# Fitting a nanobody to a DUF3227 surface

The surface this nanobody covers is made of helices and a connecting loop on a DUF3227 domain-containing protein from an unclassified Candidatus Bathyarchaeota archaeon. Acidic side chains line the helical part, with a valine and a tryptophan among them, while the loop offers exposed backbone and a small nonpolar patch.

Target sequence: MSEKQTNQKKKLGDASLNEAKKKFNELLVESILEGLDFGEVVLRFLELKSQVKRDSIAEKPELFVEKLEDLLGVWMADIFEERILRILCGKLGIEYSVIDALTFSNAVKKSLKEYLKTCQNGT

Starting nanobody: EVQLVESGGGLVQPGGSLRLSCAASGFTISDYKVSWVRQAPGKGLEWIGRITSDGSAIYNPSLKSLVTISRDNSKNTLYLQMNSLRAEDTATYYCARGSMETLSPDNPRNIWGQGTTVTVSS

Here is the predicted structure of the unmutated complex.
């Protein structure tokens, strides 16, 4: 029982890790759509004009930030980035205080690490 | 061990210039949101601005023309350049780890420097 469950946990861990990373990116995209004014329009513009790929924003959060700042200006982008992160933390069940002092890109990377810890601990 | 230390404050005449420094230790300054904030005597905190991860600056719109914020990653230091100083710029200037929306004197995860005092007077 425990040896078979350990082996299944390791194999499910690798597939579950990939699935967890895809789920994280989906939650990030949802957070972007909810946090931006006109979020679908903004994301579509970034996809068409700035090579931001919706299905891999979590892999390149620096690119997303750069292109969001280019489109909206640094002030508005900063406001929306904080909104996005607050929404993301809510969806992940992670306290915003864990990442609130990090830059957006580092906050996304930290949030992913925290999310993956939750998945490994039995979620 | 995580620390911010401001320096460069002092007495300056109206119309003068001053550059403040904020040296970070115990963390890499470019990984975090580090802001300049000021407090005039008897007044509340006023957020000045910060540097984004790409090195651009974000400013309080009411102060944007008065200040320039920069960062030297090799020295782990944030700077505030102030020009054309006026009496109303007299304040204690702080750097703090956090953004305009997350900074609070009561938030234990915000790291505040001790402040440096700028006095603009004849």
């Amino acid at each position: 029982m425990s040896e078979k469950q350990t082996n299944q946990k390791k194999k499910l861990g690798d597939a579950s890790l990939n699935e967890a990373k895809k789920k994280f990116n989906e939650l990030l995209v949802e957070s972007i759509l909810e946090g931006l004014d006109f979020g679908e329009v903004v994301l579509r513009f970034l996809e068409l004009k700035s090579q931001v790929k919706r299905d891999s924003i979590a892999e390149k959060p620096e690119l997303f930030v750069e292109k969001l700042e280019d489109l909206l200006g640094v002030w508005m982008a900063d406001i929306f980035e904080e909104r996005i992160l607050r929404i993301l933390c809510g969806k992940l069940g992670i306290e915003y205080s864990v990442i609130d002092a990090l830059t957006f890109s580092n906050a996304v990377k930290k949030s992913l690490k925290e999310y993956l810890k939750t998945c490994q601990n039995g979620t | 061990e995580v620390q911010l230390v401001e320096s460069g404050g002092g007495l300056v005449q109206p119309g003068g210039s001053l550059r403040l420094s904020c040296a970070a230790s115990g963390f890499t300054i470019s990984d975090y949101k580090v802001s300049w904030v000021r407090q005039a005597p008897g007044k509340g905190l006023e957020w000045i601005g910060r540097i984004t991860s790409d090195g651009s600056a974000i400013y309080n719109p009411s102060l944007k023309s008065l200040v320039t914020i920069s960062r030297d990653n090799s020295k782990n230091t944030l700077y505030l350049q102030m020009n054309s100083l006026r009496a109303e710029d007299t304040a204690t200037y702080y750097c703090a780890r956090g953004s305009m929306e997350t900074l609070s004197p009561d938030n234990p995860r915000n790291i505040w420097g001790q402040g440096t005092t700028v006095t603009v007077s004849s």

All structures and outcomes here are computed, and none is an experimental measurement. Residues are numbered sequentially along each chain, not by an antibody scheme. Each variant makes one edit to the parent, the best design so far, and is compared with it.

## CDR2 and the helical face

What happens when the binder's Ile58, in CDR2, becomes Leu?

Prediction: The calculation has no preference, so Ile58 stays. Both isomers rest against the target's Val74, Trp75 and Asp78, which suggests that this patch accepts either branching pattern. Elsewhere, binder Arg109 loses a hydrogen bond to the backbone of target Ser97, at no evident cost.

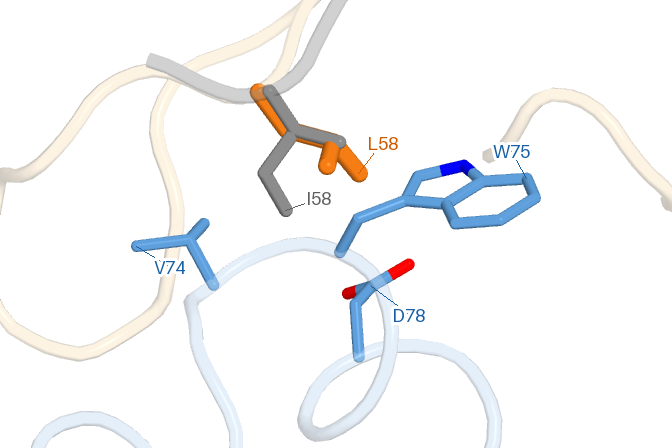
Ile58 to Leu, with the old side chain in gray, the new one in orange, and target Val74, Trp75 and Asp78 in blue. Only one of the repeated predictions is pictured each time, with dashes for its possible hydrogen bonds; the discussion ignores those that don't recur across predictions.

How does the binder fare with Arg50 to His, at the start of CDR2?

Prediction: This variant is strongly disfavored by the calculation. Arg50 forms a salt bridge with target Asp78, and with histidine the model finds no reliable placement for the nanobody. Histidine is shorter and mostly uncharged, so it probably cannot replace that pairing. The parent keeps Arg50.

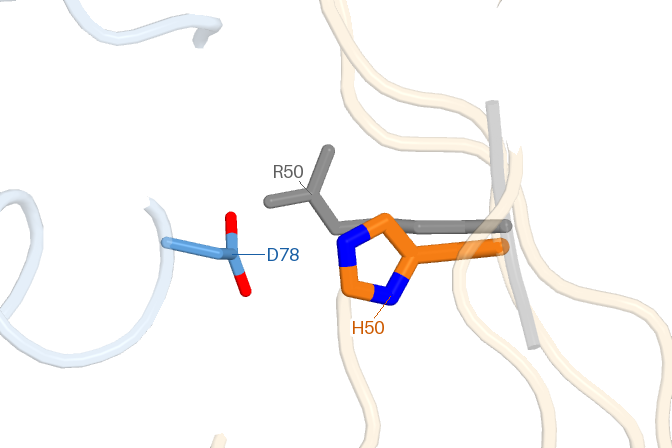
Arg50 to His, beside target Asp78.

What does Ser56 to Arg do in the same binder loop?

Prediction: The calculation favors it, and this variant becomes the parent. Serine only grazes target Val74, whereas arginine lies against it and forms salt bridges with target Glu69 and Asp70. A long nonpolar stem with a positive tip seems well matched to a valine beside acids. Elsewhere, binder Thr52 gains a hydrogen bond to target Glu69 and binder Arg109 a salt bridge with target Asp100, while binder Met100 loses contact with target Trp75.

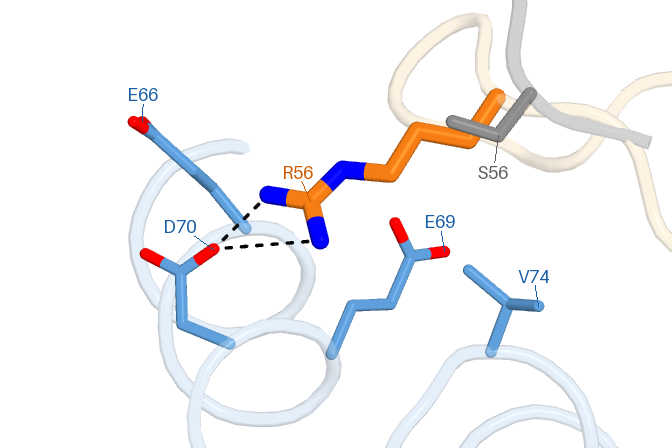
Ser56 to Arg, with target Glu66, Glu69, Asp70 and Val74.

## CDR1 and CDR3

What follows from changing the binder's Tyr32 to His, in CDR1?

Prediction: The edit is disfavored, and Tyr32 is retained. Both rings sit against Ala101 and Leu102 in the target's loop, so the contacts alone do not explain the difference. The smaller, more polar histidine may cover this nonpolar patch less well.

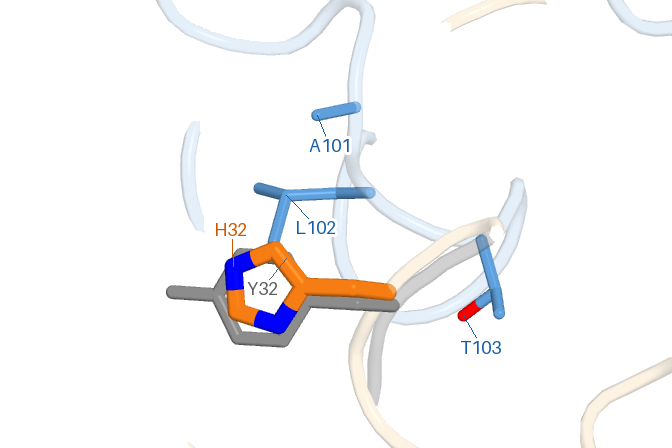
Tyr32 to His, near target Ala101, Leu102 and Thr103.

In the binder's CDR3, what is the effect of Glu101 to Tyr?

Prediction: The variant comes out about level with the parent, which keeps Glu101. In the parent, this glutamate forms a salt bridge with target Arg86 but also lies near the like charge of target Glu82. Tyrosine gives up both interactions and leans on Glu82 instead. The lost attraction and the relieved repulsion may roughly cancel.

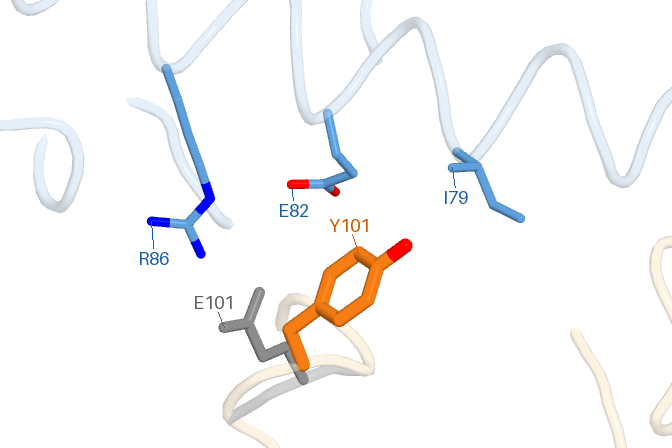
Binder Glu101 to Tyr, with target Ile79, Glu82 and Arg86.

Back in CDR1, how does the binder respond to Lys33 to Trp?

Prediction: The calculation strongly disfavors the edit, so Lys33 stays. Lysine lies along target Ala101 and Leu102, and its backbone hydrogen-bonds to that of Ala101. The tryptophan variant yields no trustworthy model of the complex. One plausible reading is that a bulky, rigid ring cannot fit where the flexible lysine does, and so disturbs the backbone pairing.

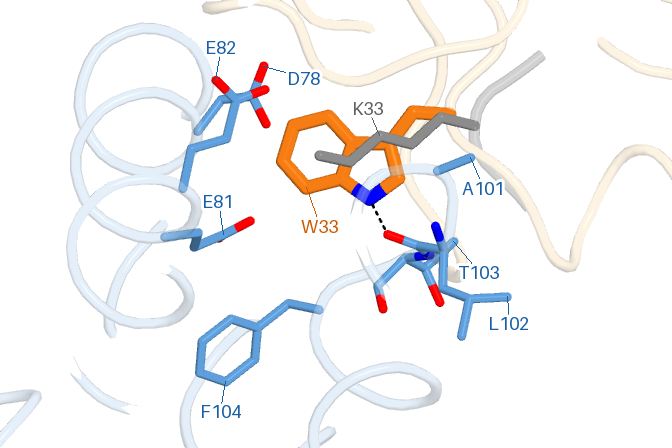
Lys33 to Trp, with target Asp78, Glu81, Glu82 and the stretch from Ala101 to Phe104.

And what if the binder's Tyr32 becomes Ile?

Prediction: Isoleucine is strongly disfavored, and the parent is unchanged. Where tyrosine covers target Ala101 and Leu102, this variant has no dependable docked structure to inspect. Together with the milder setback for histidine, this suggests that the site prefers a large, flat ring and that being nonpolar is not enough.

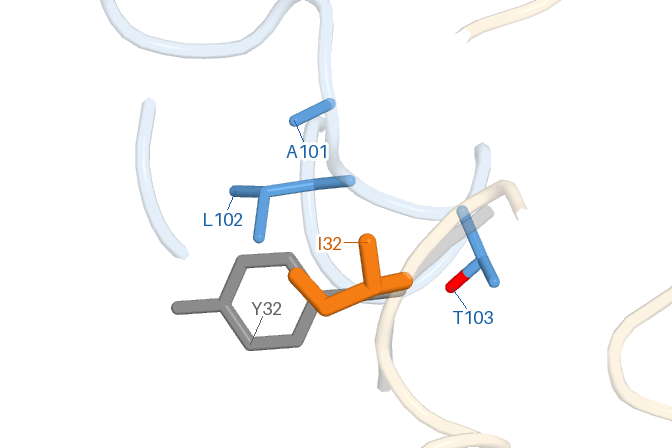
Tyr32 to Ile, near target Ala101, Leu102 and Thr103.

## The CDR2 turn and its neighbors

What comes of Ser53 to Asp in the binder's CDR2?

Prediction: This edit is favored by the calculation and is carried forward. Serine touches target Val65 and hydrogen-bonds to the backbone of target Phe104. Aspartate keeps those contacts, adds packing against target Thr103 and Ser105, and hydrogen-bonds to both the backbone and side chain of Ser105. Nearby, binder Thr52 now meets target Val74, and binder Arg56 settles against target Glu69.

The target's Phe104 and Ser105 begin a helix, where exposed backbone NH groups often welcome a carboxylate. That may account for the gain in this parent.

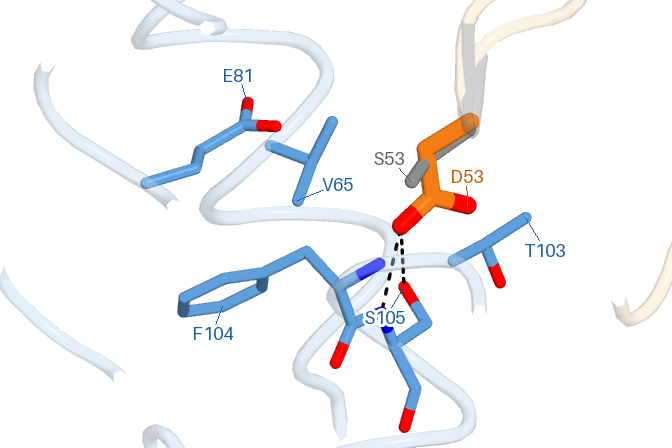
Ser53 to Asp, with target Val65, Glu81, Thr103, Phe104 and Ser105.

With Asp53 in place, what does returning the binder's Arg56 to Ser do?

Prediction: The reversal is strongly disfavored, so Arg56 remains. The salt bridges to target Glu69 and Asp70 disappear along with the packing on Val74, leaving a serine that only brushes Glu69. Binder Asp54 also loses its contact with target Glu66. With aspartates at both 53 and 54, the binder loop may depend all the more on a positive charge to approach this acidic helix.

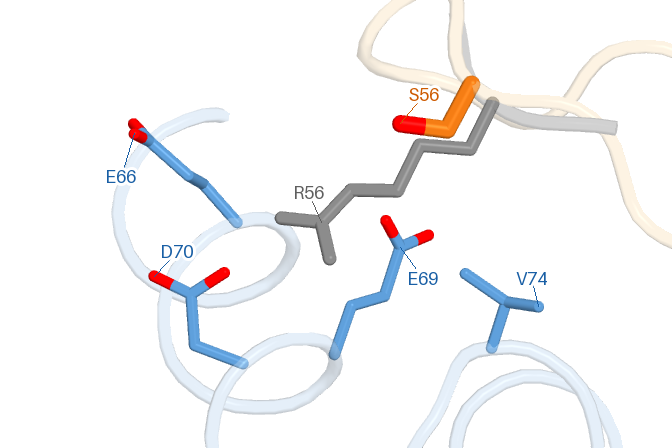
Arg56 to Ser, with target Glu66, Glu69, Asp70 and Val74.

How does the binder edit Ile58 to Leu compare in the current parent?

Prediction: It is again neither favored nor disfavored, and Ile58 is kept. Leucine reaches the same target residues as isoleucine: Val74, Trp75 and Asp78. A tie in two different parents supports the idea that either aliphatic shape serves here.

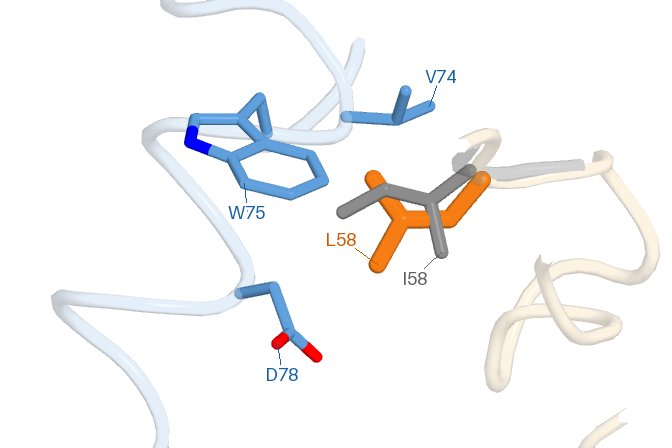
Ile58 to Leu, against target Val74, Trp75 and Asp78.

What happens with Asp54 to Gly, in the binder's CDR2 turn?

Prediction: The calculation favors glycine, giving a new parent. Asp54 touches target Glu66 and holds its negative charge close to both Glu66 and Glu69. Glycine removes that charge, and its backbone hydrogen-bonds to Glu69. Relief from repulsion is the likely benefit. It comes even though binder Asp53 loses its hydrogen bond to target Phe104 and binder Arg56 loses its packing against Glu69, while keeping the salt bridge.

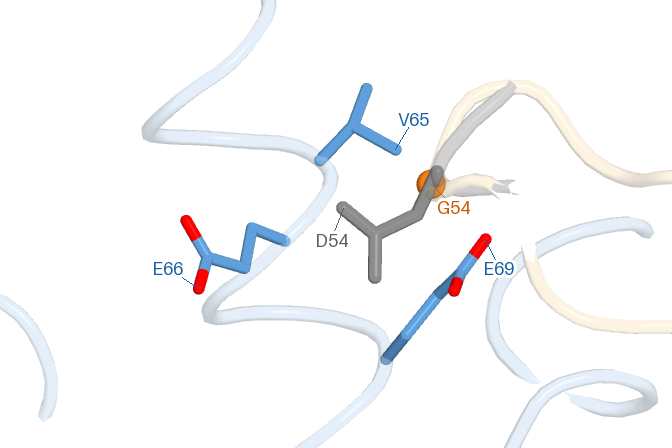
Asp54 to Gly, near target Val65, Glu66 and Glu69.

At the same binder position, what about Gly54 to Arg?

Prediction: The two are rated about equally, and Gly54 stays. Arginine trades the backbone hydrogen bond for packing along target Glu62, Val65, Glu66 and Glu69, and the Asp53 and Arg56 contacts lost in the previous variant return. It forms no salt bridge, despite the acids around it. Avoiding a negative charge at 54 appears to matter more than adding a positive one.

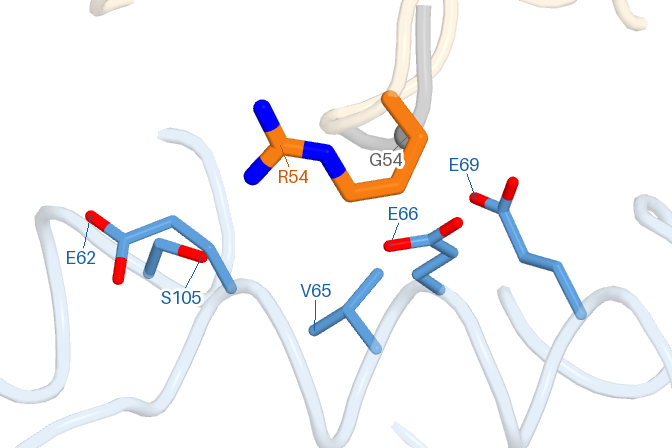
Gly54 to Arg, with target Glu62, Val65, Glu66, Glu69 and Ser105.

Now that its neighbor is glycine, what does changing the binder's Asp53 back to Ser do?

Prediction: The calculation sees little difference, so Asp53 remains. Serine gives up the contacts with target Thr103 and Ser105 but still touches Val65, and it hydrogen-bonds to target Glu81 and the backbone of Phe104. Binder Lys33 also gains a hydrogen bond to the backbone of target Asp100. These new bonds may compensate for the old ones. Aspartate's earlier advantage thus seems to depend on the rest of the loop.

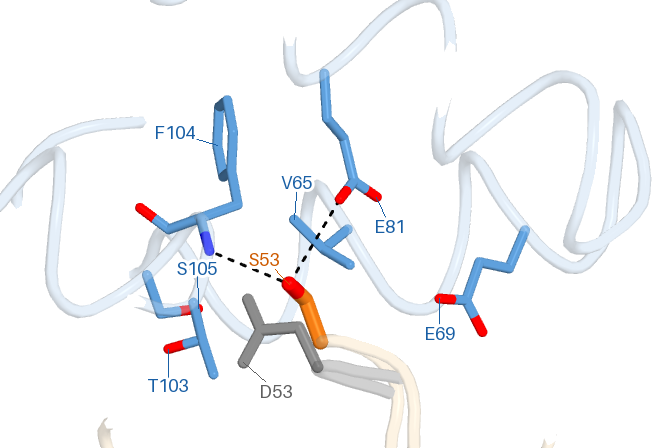
Asp53 to Ser, with target Val65, Glu69, Glu81, Thr103, Phe104 and Ser105.

## The rim of the interface

How does Asp31 to Ser play out in the binder's CDR1?

Prediction: The result is essentially a tie, and the parent keeps Asp31. Serine loses the contact with target Asn106 but preserves the main-chain hydrogen bond to the backbone of target Thr103. That bond uses no side-chain atoms, which probably explains the tolerance.

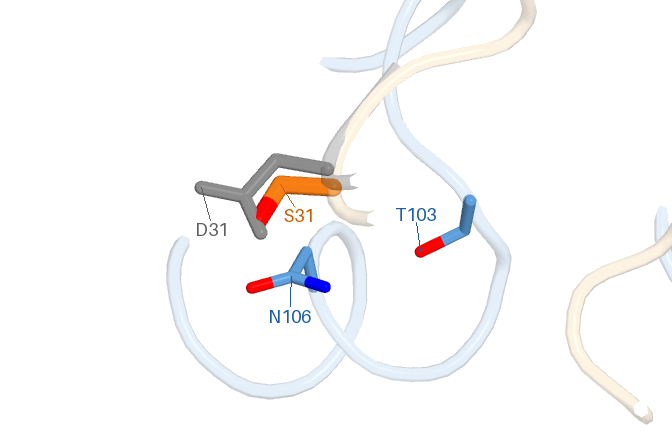
Asp31 to Ser, beside target Thr103 and Asn106.

What is the effect of Tyr59 to Val, at the far end of the binder's CDR2?

Prediction: This edit is neutral in the calculation, so Tyr59 stays. Tyrosine uses its backbone to hydrogen-bond to target Trp75, whereas valine makes only glancing contact with that residue. Neither the bond nor the tyrosine ring appears to contribute much.

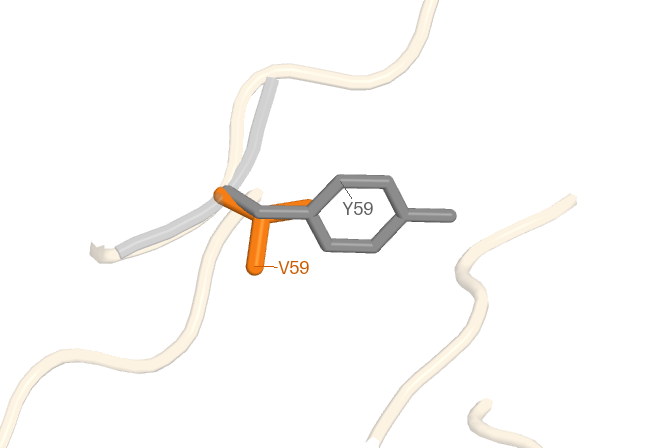
Tyr59 to Val, with no target residue near enough to be drawn.

## The interface as a whole

The best design overall carries three edits: Ser56 to Arg, Ser53 to Asp and Asp54 to Gly. The calculation strongly favors it over the starting nanobody and models its interface with confidence.

Final nanobody: EVQLVESGGGLVQPGGSLRLSCAASGFTISDYKVSWVRQAPGKGLEWIGRITDGGRAIYNPSLKSLVTISRDNSKNTLYLQMNSLRAEDTATYYCARGSMETLSPDNPRNIWGQGTTVTVSS

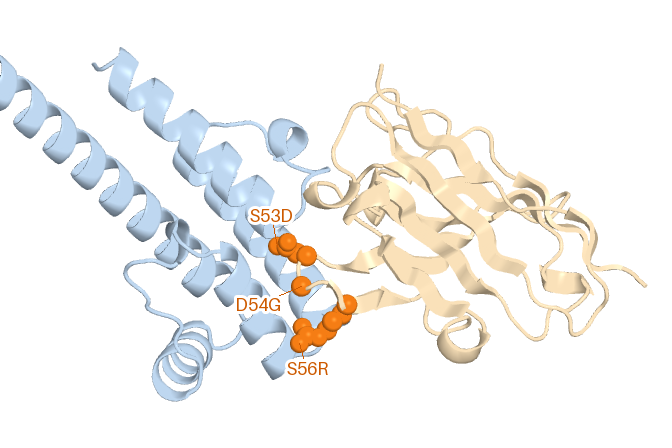
The whole final complex, with the target in pale blue, the binder in pale orange and the side chains that differ from the start as orange spheres.

Along the target's acidic helices, the predictions favor long, positive side chains at specific places: binder Arg50 facing target Asp78, and binder Arg56 reaching target Glu69 and Asp70. At the target's loop, they favor a large aromatic ring at binder position 32 and the flexible lysine at 33, both lying against target Ala101 and Leu102. Target Trp75 is met by binder position 58, where Ile and Leu do equally well, and by framework residues Trp47 and Pro61, which no variant tests.

In the binder's CDR2 turn, position 53 suits a small hydrogen-bonding side chain, with Asp ahead of Ser in one setting and level in another. Position 54 accepts Gly or Arg. Binder positions 31, 59 and 101 each tolerate the one substitution tried.

The predictions argue against a negative charge at binder position 54, a shorter, uncharged residue at 50 or 56, a smaller ring or branched aliphatic chain at 32, and the bulk of tryptophan at 33.